# Minibinder mutations against the molybdopterin synthase sulfur carrier subunit

The target was the molybdopterin synthase sulfur carrier subunit from Dictyosteliales. Its site spanned several strands and adjoining loops, mixing hydrophobic and polar side chains.

Target sequence: MSNQFKILLFAKVKEVIGKDSIFIDLPLDESTSFNLIRKLKHIYPQISSTLEVSLLAVNQEYISRDQDIKINSNDEIAIIPPVSGG

Starting 64-residue minibinder: SREERIVRSAAELIEMGYTFEEVADFVEGFNAAAGPGESPEEIRARTEETLQALRRLLEERRAQ

In silico complex, binder last:
């Protein structure tokens, strides 16, 4: 059994993938933020380097990339790429 | 409320160095996702309200 997660995309990530959002499936016992990022890198290797430096937002809270948290299918998840002003 | 969380999270992005234009795009995307059945005009109007709230919050933080 698996959960499906809708991931909102912005800026460079949206541009590279060409979509406002995508859907990612994770097994029920693997529904965590670390596994989500790992699967994103697997399915979309072209954004892997950007993902390394992007914020992960879950229900309007920014989650540290060092913190593995449980995620649920009804969570609002977004990938926020780094500042562009540079 | 969800709007208050969006305003607070947007202000955090400003503090991290994102431009207001970048943050406005994020806010519009979050508002669009929350409102199935809204027209583009309705989403834009709600987004402008959210951005006005963000401006007020940022002014309050700069004053103190």
């Amino acid at each position: 059994m698996s959960n499906q997660f809708k991931i909102l995309l912005f800026a460079k990530v949206k541009e590279v993938i060409g979509k406002d959002s995508i859907f990612i499936d994770l097994p029920l016992d693997e529904s965590t933020s670390f596994n989500l990022i790992r699967k994103l890198k697997h399915i979309y290797p072209q954004i892997s380097s950007t993902l390394e430096v992007s914020l992960l937002a879950v229900n309007q809270e920014y989650i540290s990339r060092d913190q593995d948290i449980k995620i649920n299918s009804n969570d609002e998840i977004a990938i926020i790429p780094p500042v562009s002003g540079g | 409320s969800r709007e208050e969380r969006i305003v607070r999270s947007a202000a955090e992005l400003i503090e991290m160095g994102y431009t207001f234009e970048e943050v406005a795009d994020f806010v519009e995307g979050f508002n669009a996702a929350a409102g199935p059945g809204e027209s583009p005009e309705e989403i834009r109007a709600r987004t402008e309200e959210t951005l006005q709230a963000l401006r007020r919050l940022l002014e309050e933080r700069r004053a103190q």

Binder helix 1 lay along target Q60 and Y62, the following loop met target I80 through V83, and helix 2 covered target L8 and F10. All structures and all gains or losses in binding were computed predictions, unchecked by experiment.

Each design was built on and compared with the reference, the best design up to that point. Target residues are labelled as such; all others belong to the binder.

## A10V/G29S

A10V/G29S gave a large predicted loss. V10, like alanine, only grazed target Y62, while S29 packed more closely on target F10. Elsewhere, S9 lost its hydrogen bond to target Q60, and Y18 left target L55 and I80. The added bulk may have shifted the helices.

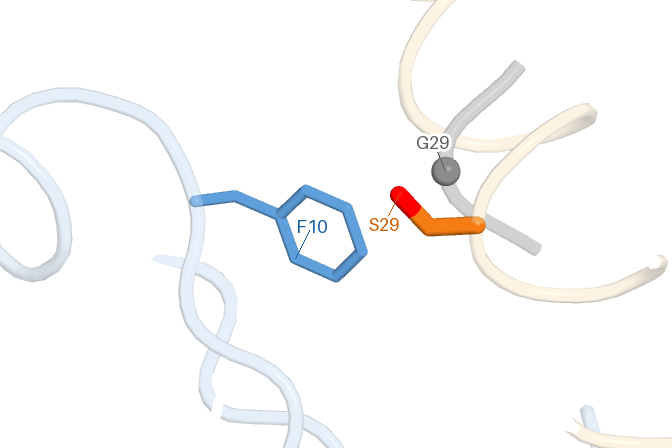
G29S beside target F10, with the old side chain gray, the new one orange and the target blue. Dashes in these pictures mark polar contacts in a single prediction; only those that persist from model to model count as bonds in the text.

## R5L/S9D/L13Y/D25N

R5L/S9D/L13Y/D25N brought a large predicted loss, and the binder could not be placed reliably. R5, S9 and L13 had covered target Q60 and Y62, where a carboxylate or a bulky ring may have fitted poorly.

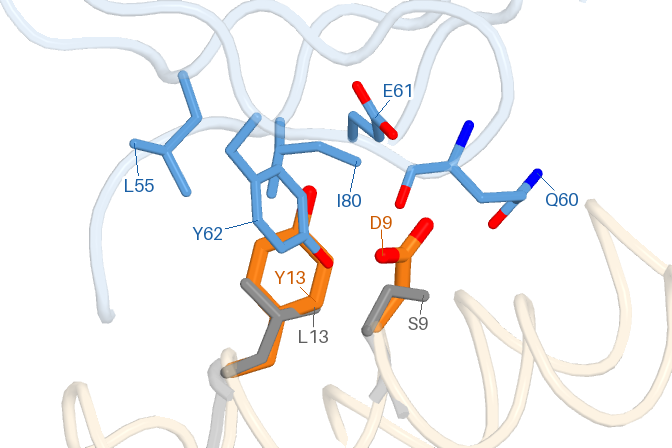
S9D and L13Y overlaid on the reference pose, near target Q60, Y62 and I80.

## F30L/A33N

F30L/A33N produced a predicted gain and became the reference. F30 had contacted target L8, F10, Q60 and A78; the smaller L30 rested against target E76. N33 kept alanine's packing on target L8 and added hydrogen bonds to target K6 and E76, plausibly suiting this charged edge, although neither mutation was tried alone. At target Q60, R5 replaced S9 as hydrogen-bond partner and I6 lost its packing.

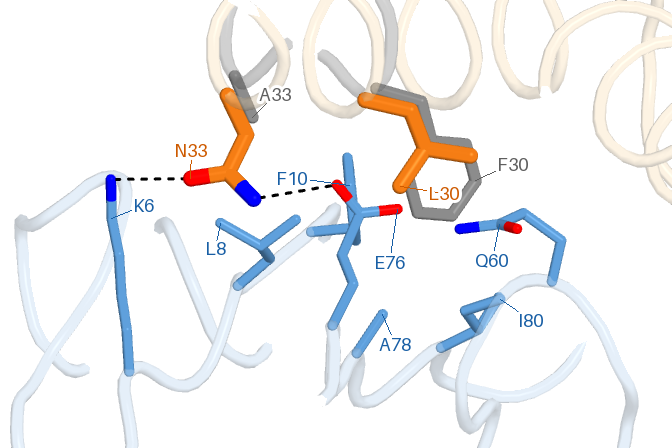
F30L/A33N with target K6, L8, F10 and E76.

## Y18M/E22M

Y18M/E22M led to a predicted loss. Y18 had spread across target L55 and I80 through V83, hydrogen-bonding to the backbone of target P81; M18 reached only target I80 and V83. M22 traded glutamate's hydrogen bonds with target S84 for packing on target V83. Flexible methionines apparently could not replace the ring and polar contacts together.

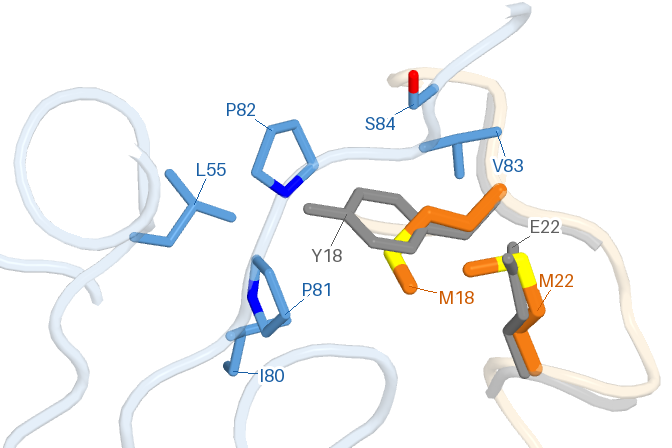
Y18M/E22M beside target L55 and I80 through S84.

## E12Q/M16F

E12Q/M16F left predicted binding about level, and the reference stayed. As before, both positions contacted target Y62, and position 16 also met target L55. Neutralizing one side chain and making the other aromatic brought no new partners.

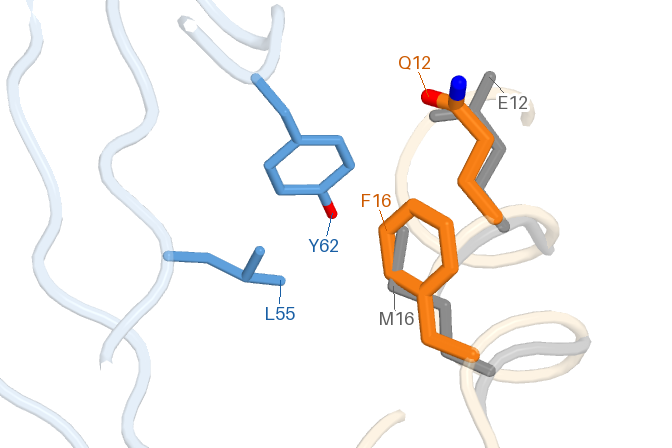
E12Q/M16F with target L55 and Y62.

## L13M

L13M alone caused a predicted loss. Leucine had packed against target Y62, whereas methionine only brushed target Y62 and I80. Helix 1 gained contacts at target N59 and Q60, but L30 left target E76. Leucine's branched shape probably filled this space better.

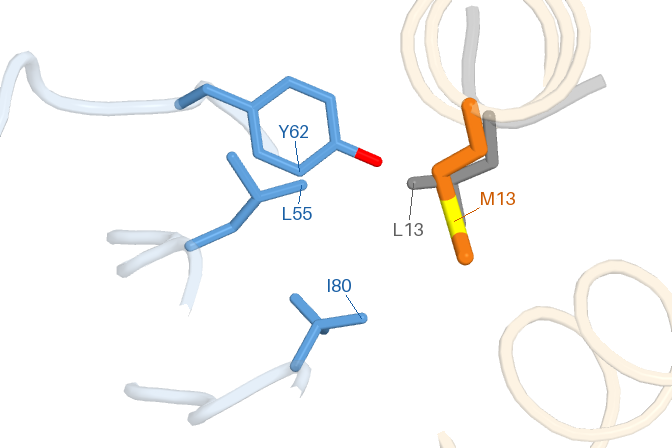
L13M among target L55, Y62 and I80.

## E12D/E22I/L30M/N33R

A large predicted loss followed E12D/E22I/L30M/N33R, with no dependable binding mode. Isoleucine could not reproduce E22's hydrogen bonds to target S84, and arginine put a long, positive side chain where N33 had bonded to target K6 and E76. Either could have contributed.

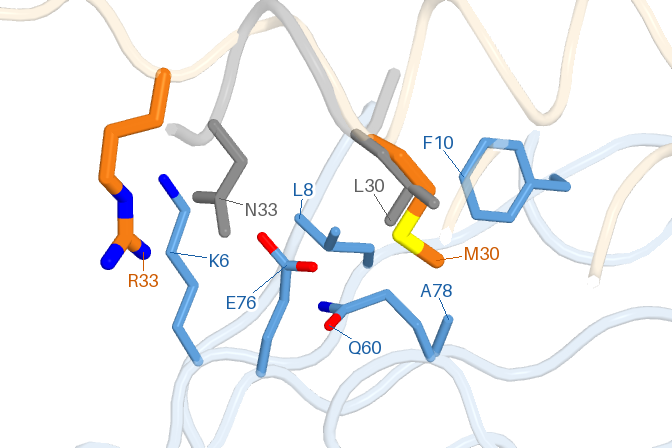
L30M and N33R overlaid on the reference pose, near target K6, L8 and E76.

## D25V

D25V resulted in a predicted loss. Both side chains merely skimmed target F10, but E22 lost a hydrogen bond to target S84. Removing a negative charge near target K14 may also have mattered.

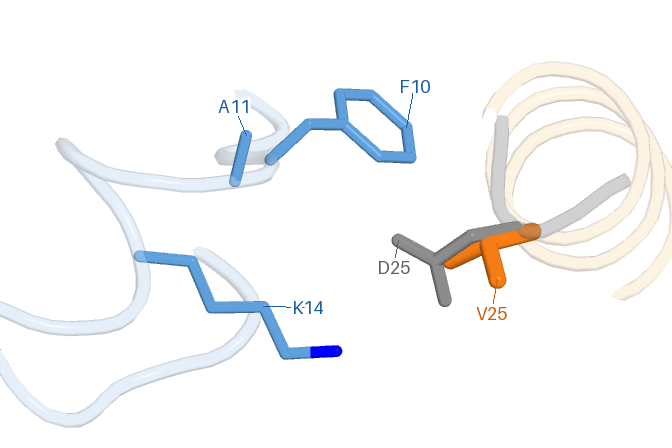
D25V near target F10, A11 and K14.

## M16K

M16K was predicted to be roughly neutral and was not kept. Lysine retained methionine's contact with target L55, presumably through its hydrocarbon stem, but lost target Y62. Meanwhile R5 gained a hydrogen bond to the backbone of target N59, and L30 left target E76.

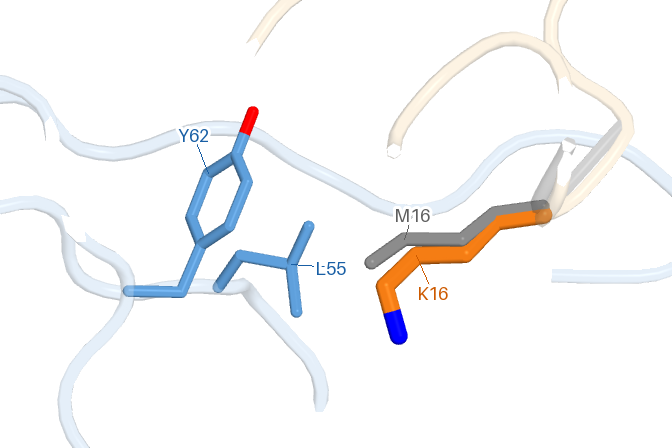
M16K beside target L55 and Y62.

## R5M/D25G

R5M/D25G showed a large predicted loss. M5 still lay against target Q60 but lacked arginine's hydrogen bond, and G25 gave up a faint contact with target F10. Y18 also came away from target L55 and P81. Glycine may have loosened helix 2, compounding the missing bond.

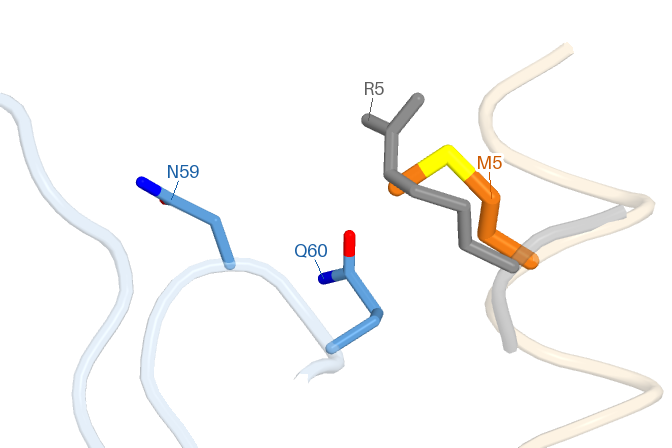
R5M with target N59 and Q60.

## S9A

S9A yielded a predicted gain and was carried forward. Alanine preserved serine's packing and backbone hydrogen bond with target Y62, so the contacts did not explain the result. The hydroxyl had already stopped bonding to target Q60, and alanine may have been easier to bury and better suited to a helix.

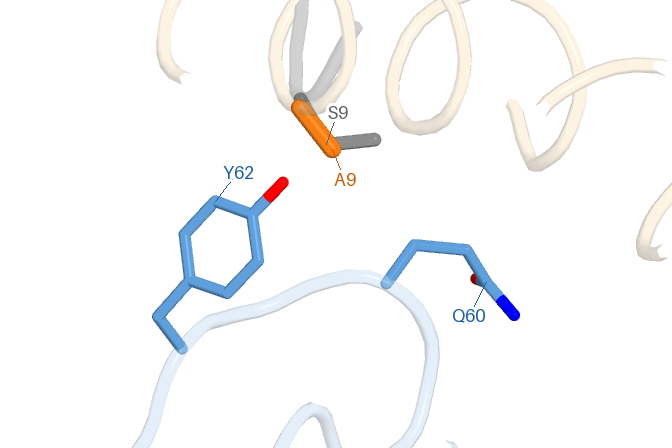
S9A beside target Q60 and Y62.

## L13K/Y18W/F26E/L30K

For L13K/Y18W/F26E/L30K the predicted loss was large, and the binder's placement became uncertain. L13 had packed on target Y62, and F26 on target F10 and I80. Burying charges there was probably costly, though the other two mutations may have shared responsibility.

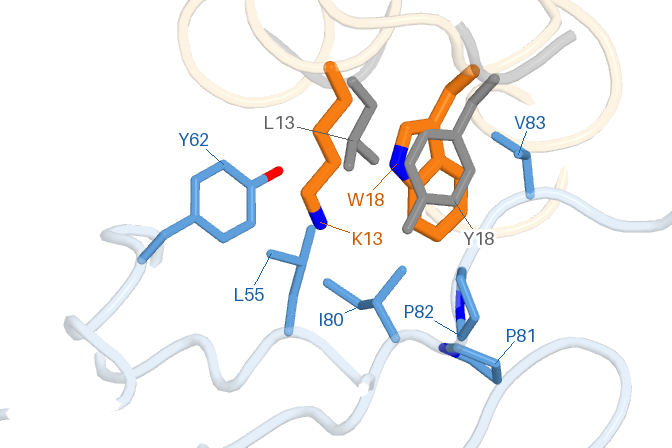
L13K and Y18W overlaid on the reference pose, near target Y62 and I80 through V83.

## R2T/M16L/Y18H/D25N

R2T/M16L/Y18H/D25N gave a large predicted loss and no trustworthy complex. It removed the charges behind the reference's salt bridges, R2 to target E76 and D25 to target K14. Histidine also offered a smaller, more polar ring to the patch around target I80, likely a poorer match.

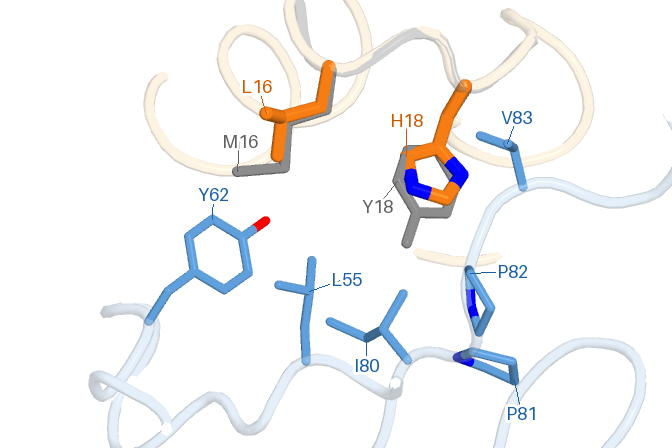
M16L and Y18H overlaid on the reference pose, near target L55, Y62 and I80.

## E12Q/G29D

E12Q/G29D came out as a predicted loss. Q12 stayed on target Y62. Where glycine had grazed target L8 and F10, D29 formed a salt bridge with target K14 but approached the like charge of target D20. L13 and Y18 gained target F10, while M16 and Y18 lost target L55 and Y18 also lost target I80. Since E12Q had appeared in a neutral pair, G29D was the likelier cause.

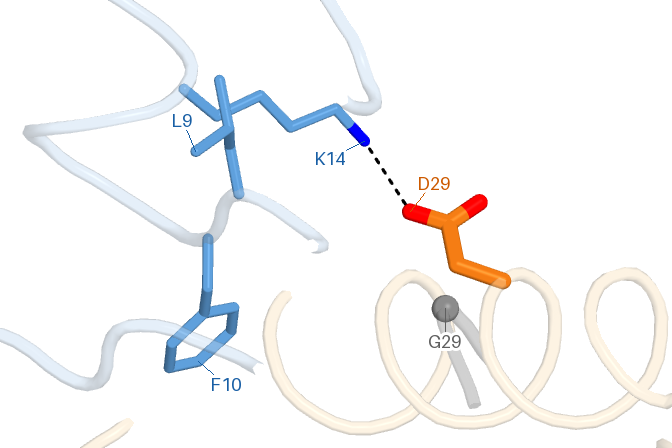
G29D with target L9, F10 and K14.

## A10G/E12G/Y18F/G29M

A10G/E12G/Y18F/G29M delivered a predicted gain and became the reference. F18 kept target I80 and V83 and added target F10, giving up target L55, P81 and P82, including tyrosine's hydrogen bond. M29 packed on target L8, which glycine had scarcely reached, and L13 gained target F10. G10 and G12 only brushed target Y62. Better hydrophobic coverage of target L8 and F10 was a plausible explanation, but no mutation was isolated.

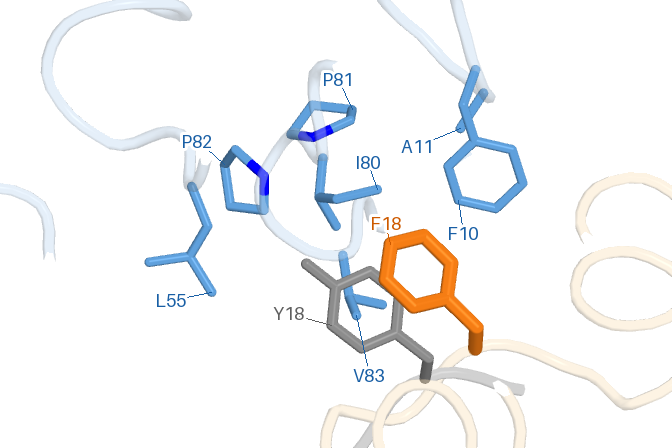
Y18F among target F10, I80, P81 and V83.

## R2H/R5H/L13E/F26L

With R2H/R5H/L13E/F26L came a large predicted loss and an unresolved binding mode. The histidines probably lacked the arginines' reach to target E76 and Q60. Glutamate brought charge where L13 had met target F10 and Y62, and leucine removed the ring covering target F10 and I80.

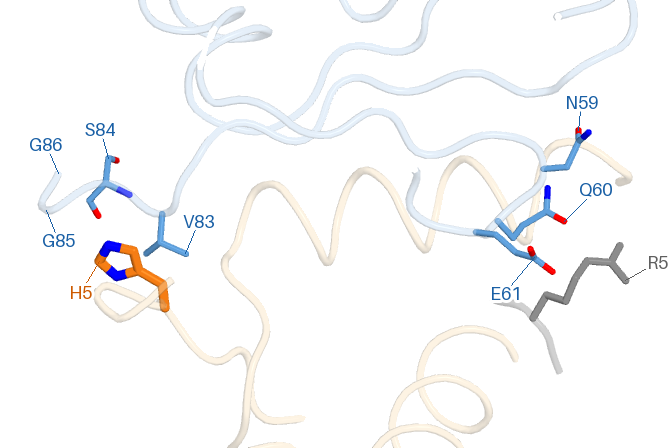
R5H overlaid on the reference pose, with target N59 through E61 and V83 through G86.

## R5Q

R5Q registered a predicted loss. Glutamine still packed against target Q60 but did not make arginine's hydrogen bond. No other contact changed, suggesting that this bond, and the length or charge supporting it, mattered.

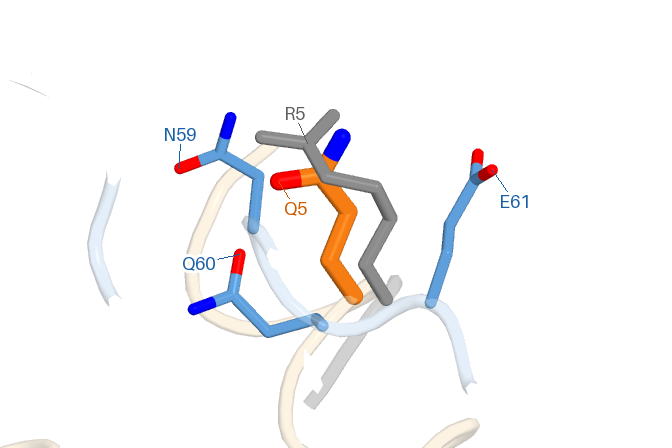
R5Q beside target N59, Q60 and E61.

## I6V/L13I/M16E/F18V

I6V/L13I/M16E/F18V produced a large predicted loss, with no reliable docking. Valine was probably too short to replace F18 across target F10, I80 and V83. The mutations at 13 and 16 also altered the shape and charge of side chains that had rested on target Y62.

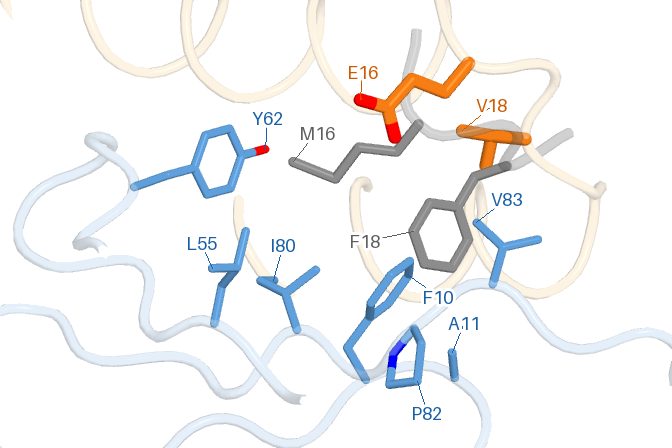
M16E and F18V overlaid on the reference pose, near target F10, L55, Y62 and I80.

## F30L/A33N/S9A/A10G/E12G/Y18F/G29M combined

The best design carried these seven mutations and showed a large predicted gain over the start, with a confidently modelled interface.

Final sequence: SREERIVRAGAGLIEMGFTFEEVADFVEMLNANAGPGESPEEIRARTEETLQALRRLLEERRAQ

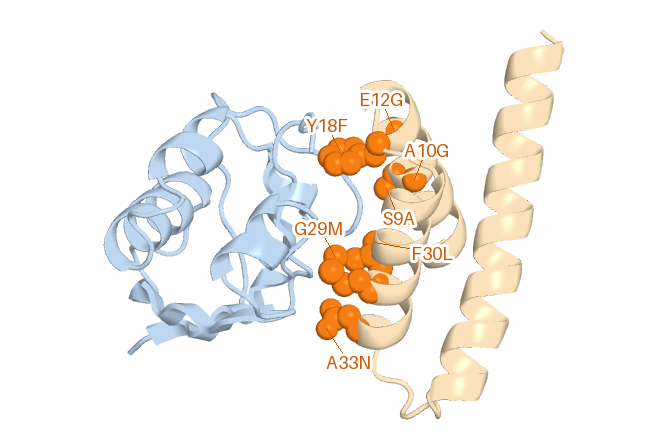
The final complex, with the target pale blue, the binder pale orange and side chains differing from the start as orange spheres.

## What the target wanted

The predictions favored a hydrophobic center: L13 on target F10 and Y62, aromatic F18 and F26 on target F10 and I80, and M29 on target L8. A small alanine suited position 9 beside target Y62. Polar contacts framed this center, with R5 bonding to target Q60, R2 to target E76, and N33 to target K6 and E76, next to L30.

Single mutations supported R5, A9, L13 and D25; the other preferences rested on combined changes. Position 16 tolerated lysine or phenylalanine, and position 12 could do without its side chain. The predictions disfavored designs that put charge at 13, 26 or 29, replaced the six-membered ring at 18, or removed R5, E22 or D25.